The target was a flavodoxin/nitric oxide synthase from Propionibacteriales, possibly a single domain of the protein.

Target sequence: MNPASALVVVESCWGNTATIGRTVADALRAEGIDVTVVSAQDAPEVVPATVALLLIGAPTHNMGLPGPSTRRIAATRGAPTTGPGVAEWIDQVRLDGTPQILPFDTHVSGFSGSAAKAIRRRLRTRRIDARVGTGFLVAGEPPTLRPGETERAAAWGAQLARA

Starting minibinder: VLDDLAERVDPRLIDAFIRVVRELERGDFGDLESPEAQRLLRRIAYYMRRMRREFIAENGGDADEFFDWLVAVMRSRLEDRVVEKVLDTFIDI

In silico complex, binder last:
Amino acid sequence: MNPASALVVVESCWGNTATIGRTVADALRAEGIDVTVVSAQDAPEVVPATVALLLIGAPTHNMGLPGPSTRRIAATRGAPTTGPGVAEWIDQVRLDGTPQILPFDTHVSGFSGSAAKAIRRRLRTRRIDARVGTGFLVAGEPPTLRPGETERAAAWGAQLARA
Amino acid sequence: VLDDLAERVDPRLIDAFIRVVRELERGDFGDLESPEAQRLLRRIAYYMRRMRREFIAENGGDADEFFDWLVAVMRSRLEDRVVEKVLDTFIDI
């Protein structure tokens, strides 16, 4: 019997979305799930059939997914982000299996939009179904996770492991 | 150049957006958690969504092209300091 495995693909400008992805991964690992966490730049072109759970996380830019213009602006403000991200990966990725796909995001507030919803919409244009997971709040300059958000991420990971 | 900017979206939406940004600026962007600031931020987001919808429908562009267009519009109508504050609010940076 092959063990269940999870893949977490994350794009992050200030590290907040990466912190969420790592926190969820740690919670999944605590329940015995084999988890790989990668940046969108390092994400595989083909998701192997052994992956049962695919988490895709991105920060919310301009009410949606980061793009070249918003990444360029983040870089001029000191963020270490460069190159292609989740949007570009989604456009080219192939799935050898049928993983459960759960987008997640970081965002400033409910009015700022949701990268997780944008991920689901973009996957749907490729006829790939996904169910929006959850989003996590950031604030400040530079943005940092609001209190309680890493605890929410750990709880979400534990919940996903029991499903 | 600037004429190209005006052709992308109903200028009345642009004017309304700029007006709300200037109203938020009069509060000095100081307490963004206040009820008044939150009301203005929701209105700014509303106009941004309206402009984005119209921009994409009228021009066949994508969200990244809309973002570049919006930055150019703001730079033509607002001080750089104000433009940066709007960008901080609507990019998770």
């Amino acid at each position: 019997m092959n063990p269940a495995s999870a893949l977490v693909v994350v794009e992050s400008c200030w590290g907040n979305t990466a912190t969420i992805g790592r926190t969820v991964a740690d919670a999944l690992r605590a329940e015995g799930i084999d988890v790989t966490v990668v940046s969108a730049q390092d994400a595989p072109e083909v998701v192997p059939a052994t992956v049962a759970l695919l988490l895709i996380g991105a920060p919310t830019h301009n009410m949606g997914l980061p793009g070249p213009s918003t990444r360029r602006i983040a870089a001029t403000r000191g963020a270490p982000t460069t190159g292609p991200g989740v949007a570009e990966w989604i456009d080219q990725v192939r799935l050898d299996g049928t993983p459960q796909i759960l987008p997640f995001d970081t965002h400033v507030s409910g009015f700022s939009g949701s990268a997780a919803k944008a991920i689901r919409r973009r996957l749907r244009t490729r006829r790939i179904d996904a169910r929006v997971g959850t989003g996590f709040l950031v604030a400040g300059e530079p943005p940092t996770l609001r209190p309680g958000e890493t605890e929410r991420a750990a709880a979400w990971g534990a919940q996903l492991a029991r499903a | 150049v600037l004429d190209d900017l005006a052709e992308r979206v109903d200028p009345r939406l642009i004017d309304a957006f700029i007006r709300v940004v200037r109203e938020l600026e009069r509060g000095d962007f100081g307490d963004l958690e206040s009820p008044e600031a939150q009301r203005l931020l929701r209105r700014i987001a509303y106009y941004m969504r309206r402009m984005r919808r119209e921009f994409i429908a009228e021009n066949g562009g994508d969200a990244d092209e809309f973002f570049d267009w919006l930055v150019a519009v703001m730079r033509s109508r607002l001080e750089d300091r104000v433009v940066e504050k709007v960008l901080d609010t609507f990019i998770d940076i």

All structures and outcomes here were computed, with each verdict resting on a predicted interface and none on an experiment.

The first mutant, F66→R in the binder's helix 4, was disfavored by the calculation. F66 had only grazed the target's N62, yet with arginine in its place the complex could not be modelled reliably. So faint a contact does not explain the loss; the ring may have supported the binder's own fold. The starting design remained the current lead.

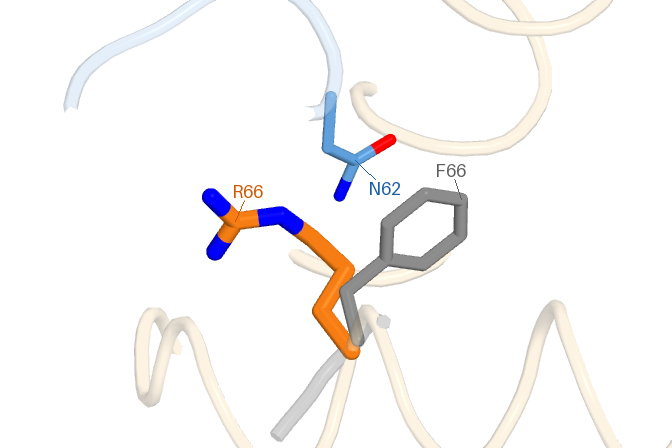
F66→R beside the target's N62, with the old side chain in gray, the new one in orange and target residues in blue. These views use one predicted model apiece and draw its polar contacts as dashes; the text follows the consensus of the predictions, so the two can differ.

F90→N, in helix 5, was also disfavored. The phenylalanine had rested against the target's M63 and F111 while its backbone formed a hydrogen bond with that of the target's N62. The mutant had no dependable placement. Asparagine offers the same backbone groups, so the likelier cause was a small polar amide facing two hydrophobic side chains.

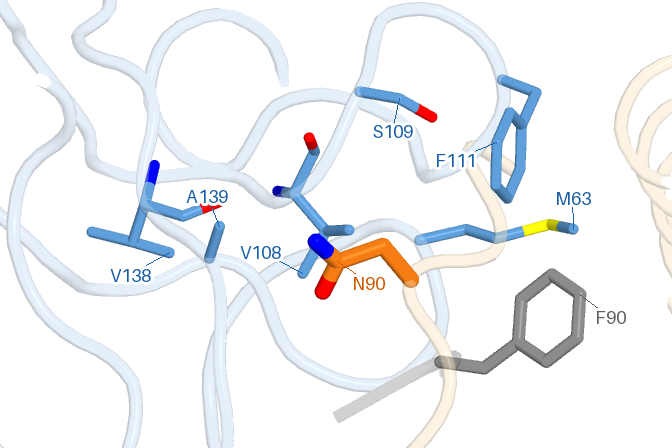
F90→N laid onto the earlier design's pose, with the target's M63, V108, S109, F111, V138 and A139.

The calculation disfavored F66→L. Once more a marginal contact with the target's N62 gave way to an uncertain binding arrangement. Leucine is nonpolar like phenylalanine, which suggests that hydrophobicity alone was not enough at this position in the starting design.

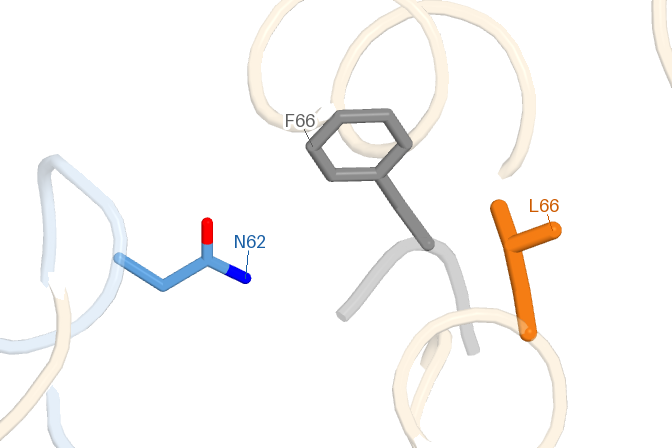
F66→L beside the target's N62.

T89→I, in helix 5, was favored and became the current lead. Threonine had brushed the target's V108 and F111; isoleucine did the same and also reached S112. Elsewhere, the binder's I93 gained contact with the target's P143, while the binder's F67 left the target's S69. Isoleucine keeps threonine's branched shape but exchanges the hydroxyl for hydrocarbon, which plausibly suited the valine and phenylalanine opposite.

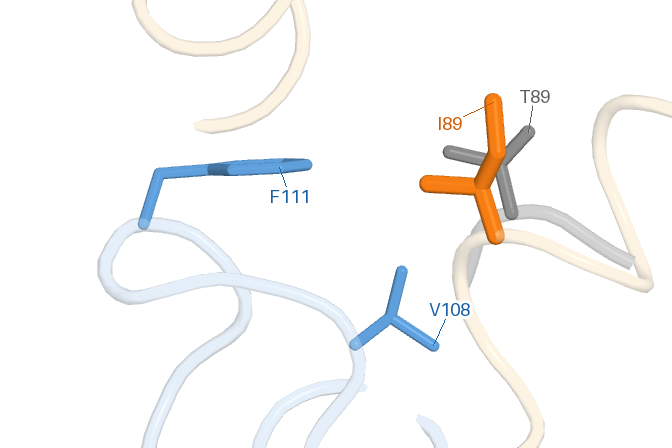
T89→I with the target's V108 and F111.

K85→R left the calculation essentially unchanged and was not kept. The lysine, in helix 5, had formed a salt bridge with the target's E141, whereas arginine found no lasting partner despite having the same charge. That ion pair apparently contributed little.

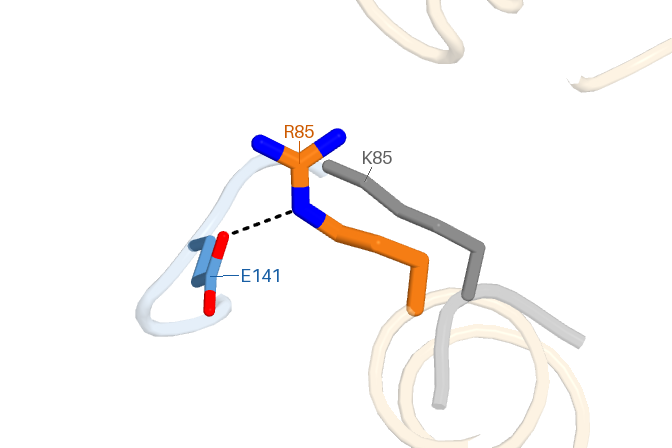
K85→R near the target's E141.

The calculation was likewise indifferent to D88→Y, in the same helix. Aspartate had paired with the target's R77 but also lay against the like-charged E141. Tyrosine gave up both the attraction and the repulsion, settling against the target's G140 and hydrogen bonding to its backbone. The binder's L87 and I91 gained contacts while its D92 and I93 lost some. Gains and losses seem to have cancelled, and the lead kept D88.

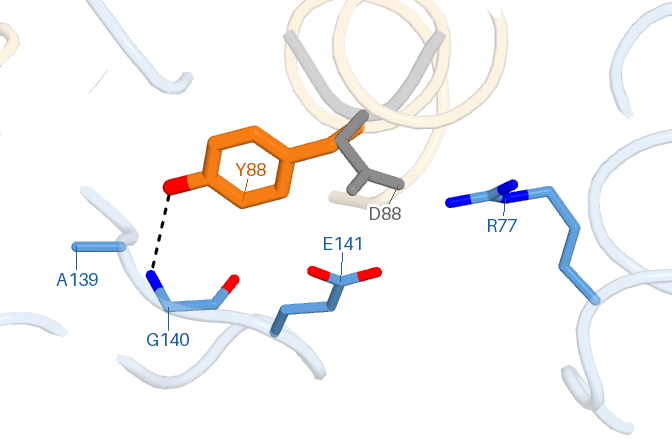
D88→Y with the target's R77, A139, G140 and E141.

The mutant R49→W + R52→W + F66→Y was disfavored. In helix 3, R49 had lain against the target's M63, and R52 had skimmed N62 and M63; the binder's F66 had been at the edge of N62. No trustworthy complex emerged with the new aromatic residues. Two bulky indoles may have crowded this target loop, but position 66 had already proved sensitive, so the cause could not be assigned.

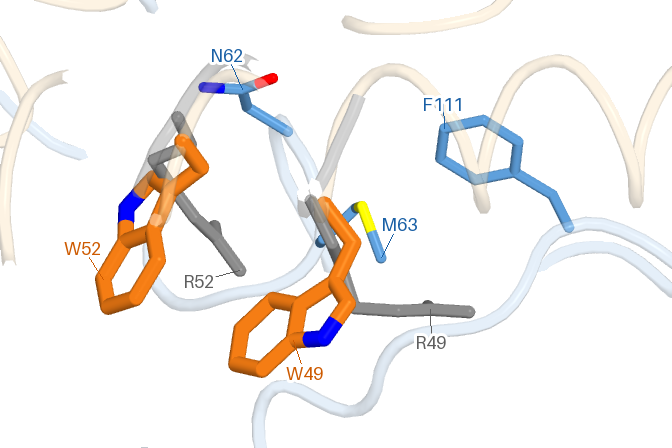
R49→W and R52→W with the target's N62, M63 and F111.

L87→F + I89→L + D92→K was neither favored nor disfavored. In helix 5, F87 met the target's I73 and R77 more fully than leucine had, while L89 kept only a light touch on the target's F111. In the binder's tail, D92 had been hydrogen bonded to the target's T60, H61 and T106. Lysine instead lay against the target's W14 and P143 and paired with E141, at the price of approaching the positive R77. This different set of contacts brought no net advantage and was set aside.

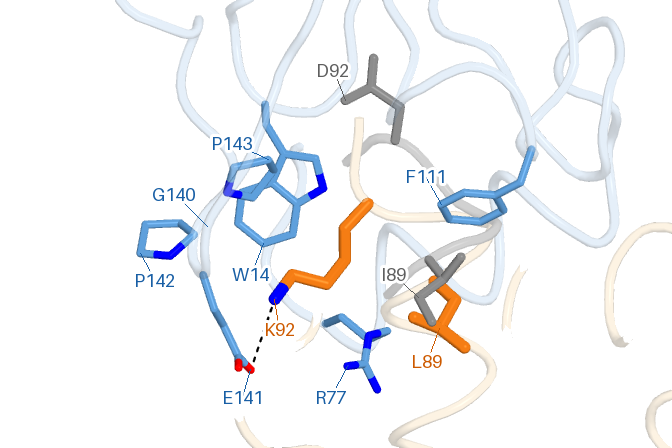
D92→K and I89→L with the target's W14, R77, F111 and G140 through P143.

I93→M, at the binder's C terminus, made no appreciable difference. Isoleucine had contacted the target's C13, W14 and P143, whereas methionine lay loosely near T60, T106, H107, V108 and V138. The tail seemed able to move at little cost, and the lead was unchanged.

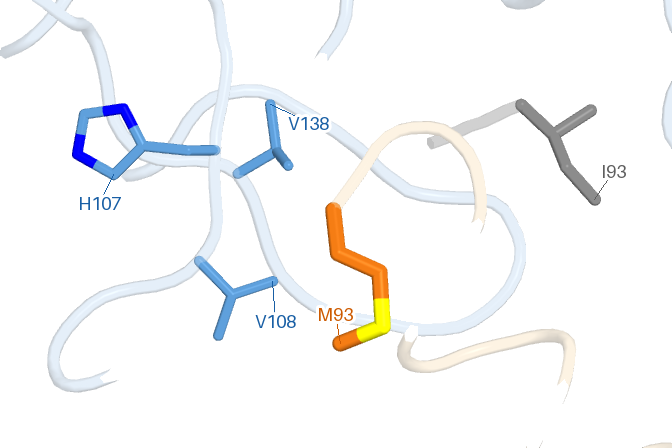
I93→M, with the old binder laid onto the new pose, near the target's H107, V108 and V138.

The calculation strongly disfavored I91→Q. This helix 5 isoleucine had nestled among the target's H61, T70 and I73, and without it the binder could not be placed with any certainty. A compact, branched side chain probably fitted this site in a way that a longer one ending in a polar amide could not.

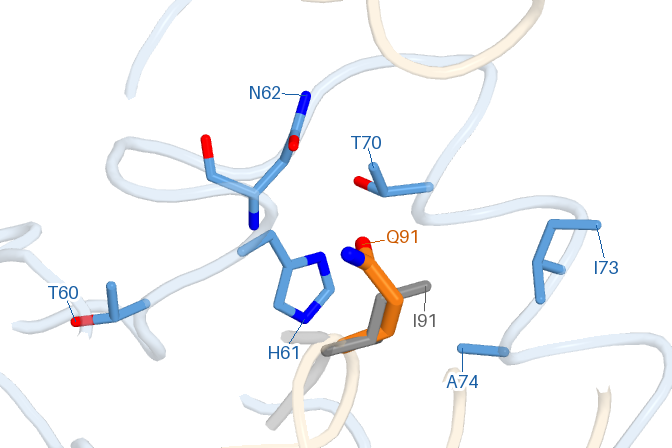
I91→Q among the target's T60, H61, N62, T70, I73 and A74.

L41→G, in helix 3, was strongly favored and was carried forward. Leucine and glycine each made only glancing contact with the target's F111, and the visible changes lay elsewhere. The binder's Q38 gained a hydrogen bond to the target's S109, its D64 gained one to the backbone of the target's T70, and its L87 closed on the target's I73, although its I93 left the target's W14. Glycine usually destabilizes a helix, but removing the side chain may have let the binder seat itself better around the target's F111.

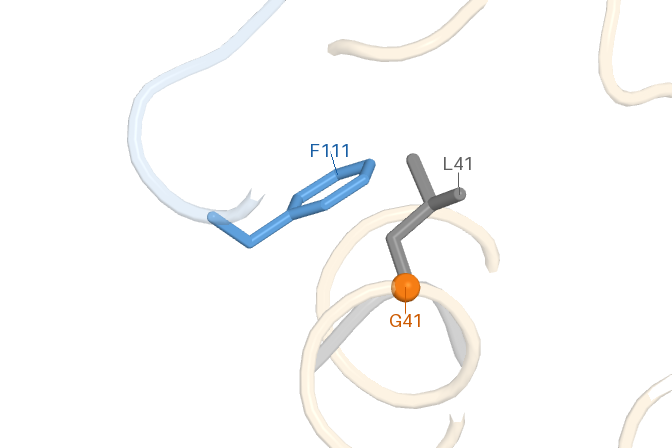
L41→G beside the target's F111.

A45→S + I91→T + I93→A came out level with the current lead and was not adopted. In helix 3, serine turned light contact with the target's M63 and F111 into a hydrogen bond to the F111 backbone. T91 lacked isoleucine's nonpolar contacts, but its backbone bonded to the target's W14 and H61. Position 93 moved from the target's A74, A79 and P143 to P59, T60 and H107, with a backbone hydrogen bond to T106. Threonine may have been tolerated where glutamine was not because it is short and branched, though the other replacements could have offset a loss.

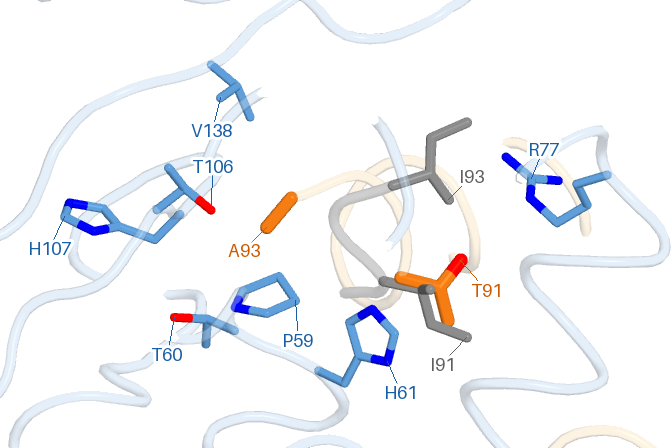
I93→A and I91→T, with the old binder laid onto the new pose, near the target's P59, T60, H61, R77, T106, H107 and V138.

A37→R + F66→R + F90→L was strongly disfavored, and the binder shifted on the target. Neither arginine found a stable partner, where A37 in helix 3 had grazed the target's F111 and F66 its N62. L90 retained the backbone hydrogen bond with the target's N62 but lost the ring's contacts with M63, F111 and S112. This was consistent with a need for an aromatic residue at 90, although F66→R had been disfavored by itself and may have shared responsibility.

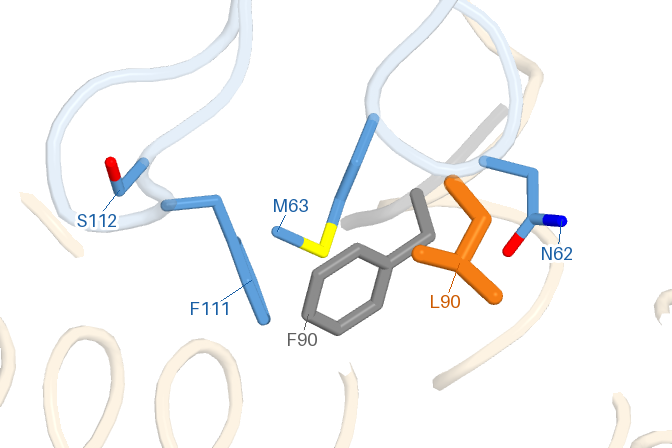
F90→L with the target's N62, M63, F111 and S112.

The conservative replacement E33→D, in a binder loop, was disfavored as well. Glutamate had both lain along the target's R146 and formed a salt bridge with it; aspartate kept only the salt bridge. Contacts also changed at the far end of the binder, where I93 left the target's P143. Since the charge was preserved, glutamate's extra methylene probably mattered for reach and close contact.

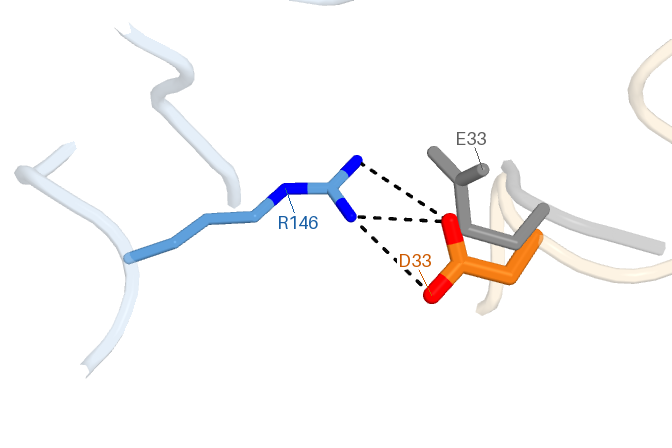
E33→D facing the target's R146.

The calculation also disfavored D68→M + L87→D + D92→Y. In helix 4, methionine still touched the target's S69 but forfeited aspartate's hydrogen bond to it and the salt bridge with R72. D87 paired with the target's R77 at the expense of leucine's nonpolar contact with I73 and R77. Y92 abandoned hydrogen bonds to the target's T60, H61 and T106 for a site among V108, V138, A139 and P143, bonding to the backbone of A139 and G140. The new interactions apparently did not repay the old, but no single replacement could be blamed.

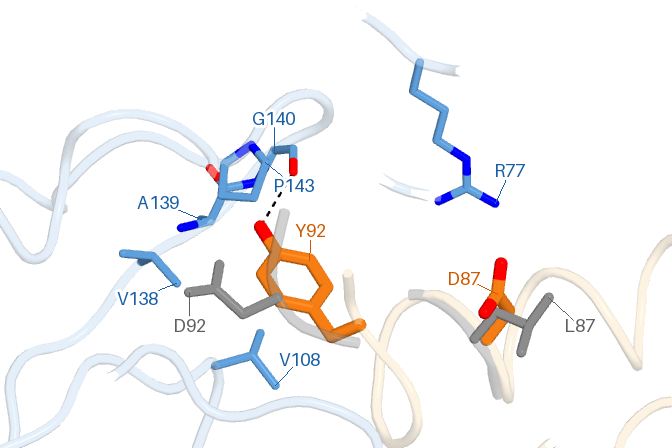
D92→Y and L87→D, with the old binder laid onto the new pose, near the target's R77, V108, V138, A139, G140 and P143.

G30→N + R49→L + I93→A was favored, and all three replacements entered the current lead. Loop position 30 had no persistent contact with the target before or after. L49 lay against the target's M63 as arginine had, now offering a wholly nonpolar partner to the methionine. A93 left the target's A74, A79 and P143 for T60 and H107, its backbone hydrogen bonding to T106. The binder's D92 meanwhile exchanged the target's P59 and T60 for P143 and a salt bridge with R77. Much the same tail arrangement had appeared in the earlier I93→A mutant without net benefit, so the gain could not be credited to alanine alone.

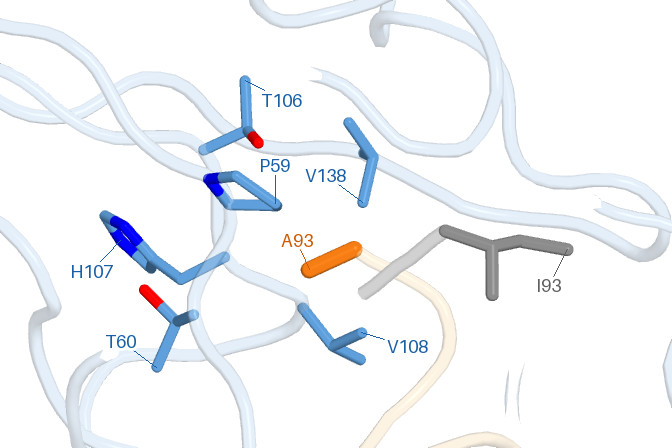
I93→A, with the old binder laid onto the new pose, near the target's P59, T60, T106, H107, V108 and V138.

D88→Y, made in this new background, was again neutral in the calculation and was not retained. Tyrosine traded the salt bridge with the target's R77 and the repulsion from E141 for contact with V108, G140 and E141 and a hydrogen bond to the G140 backbone. The binder's F90 lost touch with the target's F111. Position 88 seemed to accept either chemistry.

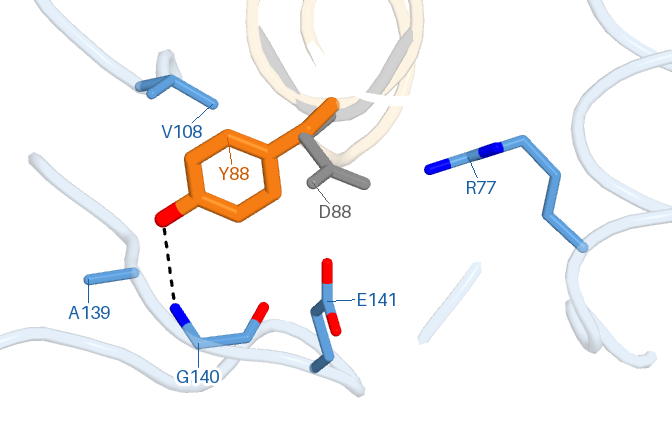
D88→Y with the target's R77, V108, A139, G140 and E141.

For L32→I + F66→L + V71→L, the calculation showed no clear preference. Loop residue 32 went from the fringe of the target's V108 and R146 to firm contact with F111. In helix 4, L71 engaged the target's I73 more fully than valine had, while L66 made no regular contact. F66→L had been disfavored alone in the starting design, so either its companions compensated or the position had become more tolerant. The lead stood.

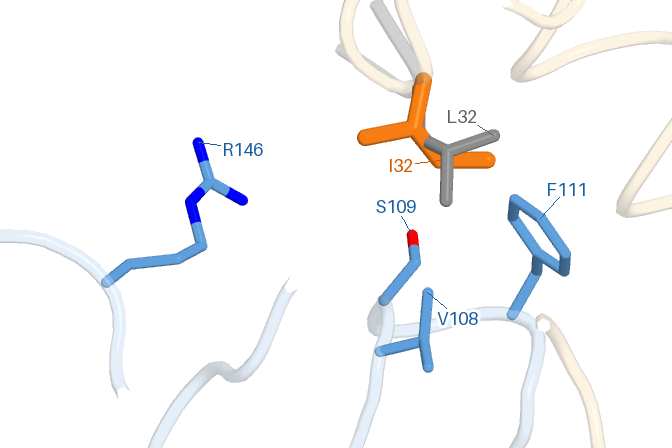
L32→I with the target's V108, S109, F111 and R146.

The best design overall therefore carried G30→N + L41→G + R49→L + T89→I + I93→A. The calculation strongly favored it over the starting design, and its interface was predicted with confidence.

Final minibinder: VLDDLAERVDPRLIDAFIRVVRELERGDFNDLESPEAQRLGRRIAYYMLRMRREFIAENGGDADEFFDWLVAVMRSRLEDRVVEKVLDIFIDA

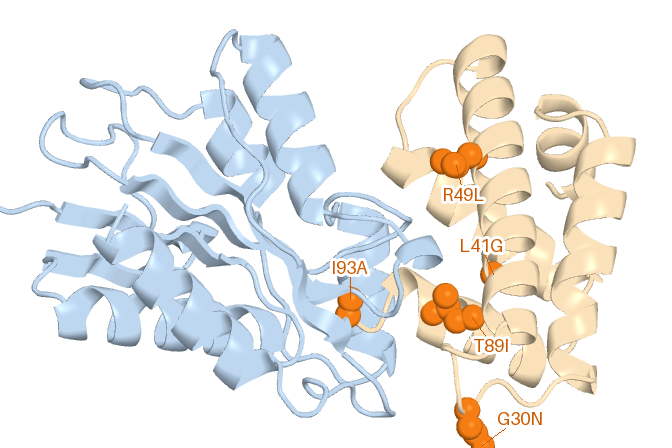
The whole final complex, with the target in pale blue, the binder in pale orange and the side chains that differ from the start as orange spheres.

For this target, the predictions favored a nonpolar center on the binder's helix 5. An aromatic F90 covered the target's M63 and F111, a compact, branched I91 sat among the target's H61, T70, I73 and A74, and both made backbone hydrogen bonds to the target's H61–N62 segment. Hydrophobic side chains surrounded them: the binder's I89 at the target's F111, its M48 and L49 at M63, and its F67 and L87 at I73. At binder position 41, near the target's F111, the predictions much preferred glycine to leucine.

Around this center, the favored design met the target's arginines with acidic residues: E33 at R146, where glutamate was preferred to aspartate, D68 at R72, and E84, D88 and D92 at R77. The binder's Q38 hydrogen bonded to the target's S109, and its D64 to S69 and T70. Several of these contacts were never tested singly, while binder positions 85, 88 and 93 accepted replacements with little effect. The predictions argued against asparagine at 90, glutamine at 91 and a shorter acid at 33, and for caution in replacing F66, even though it scarcely reached the target.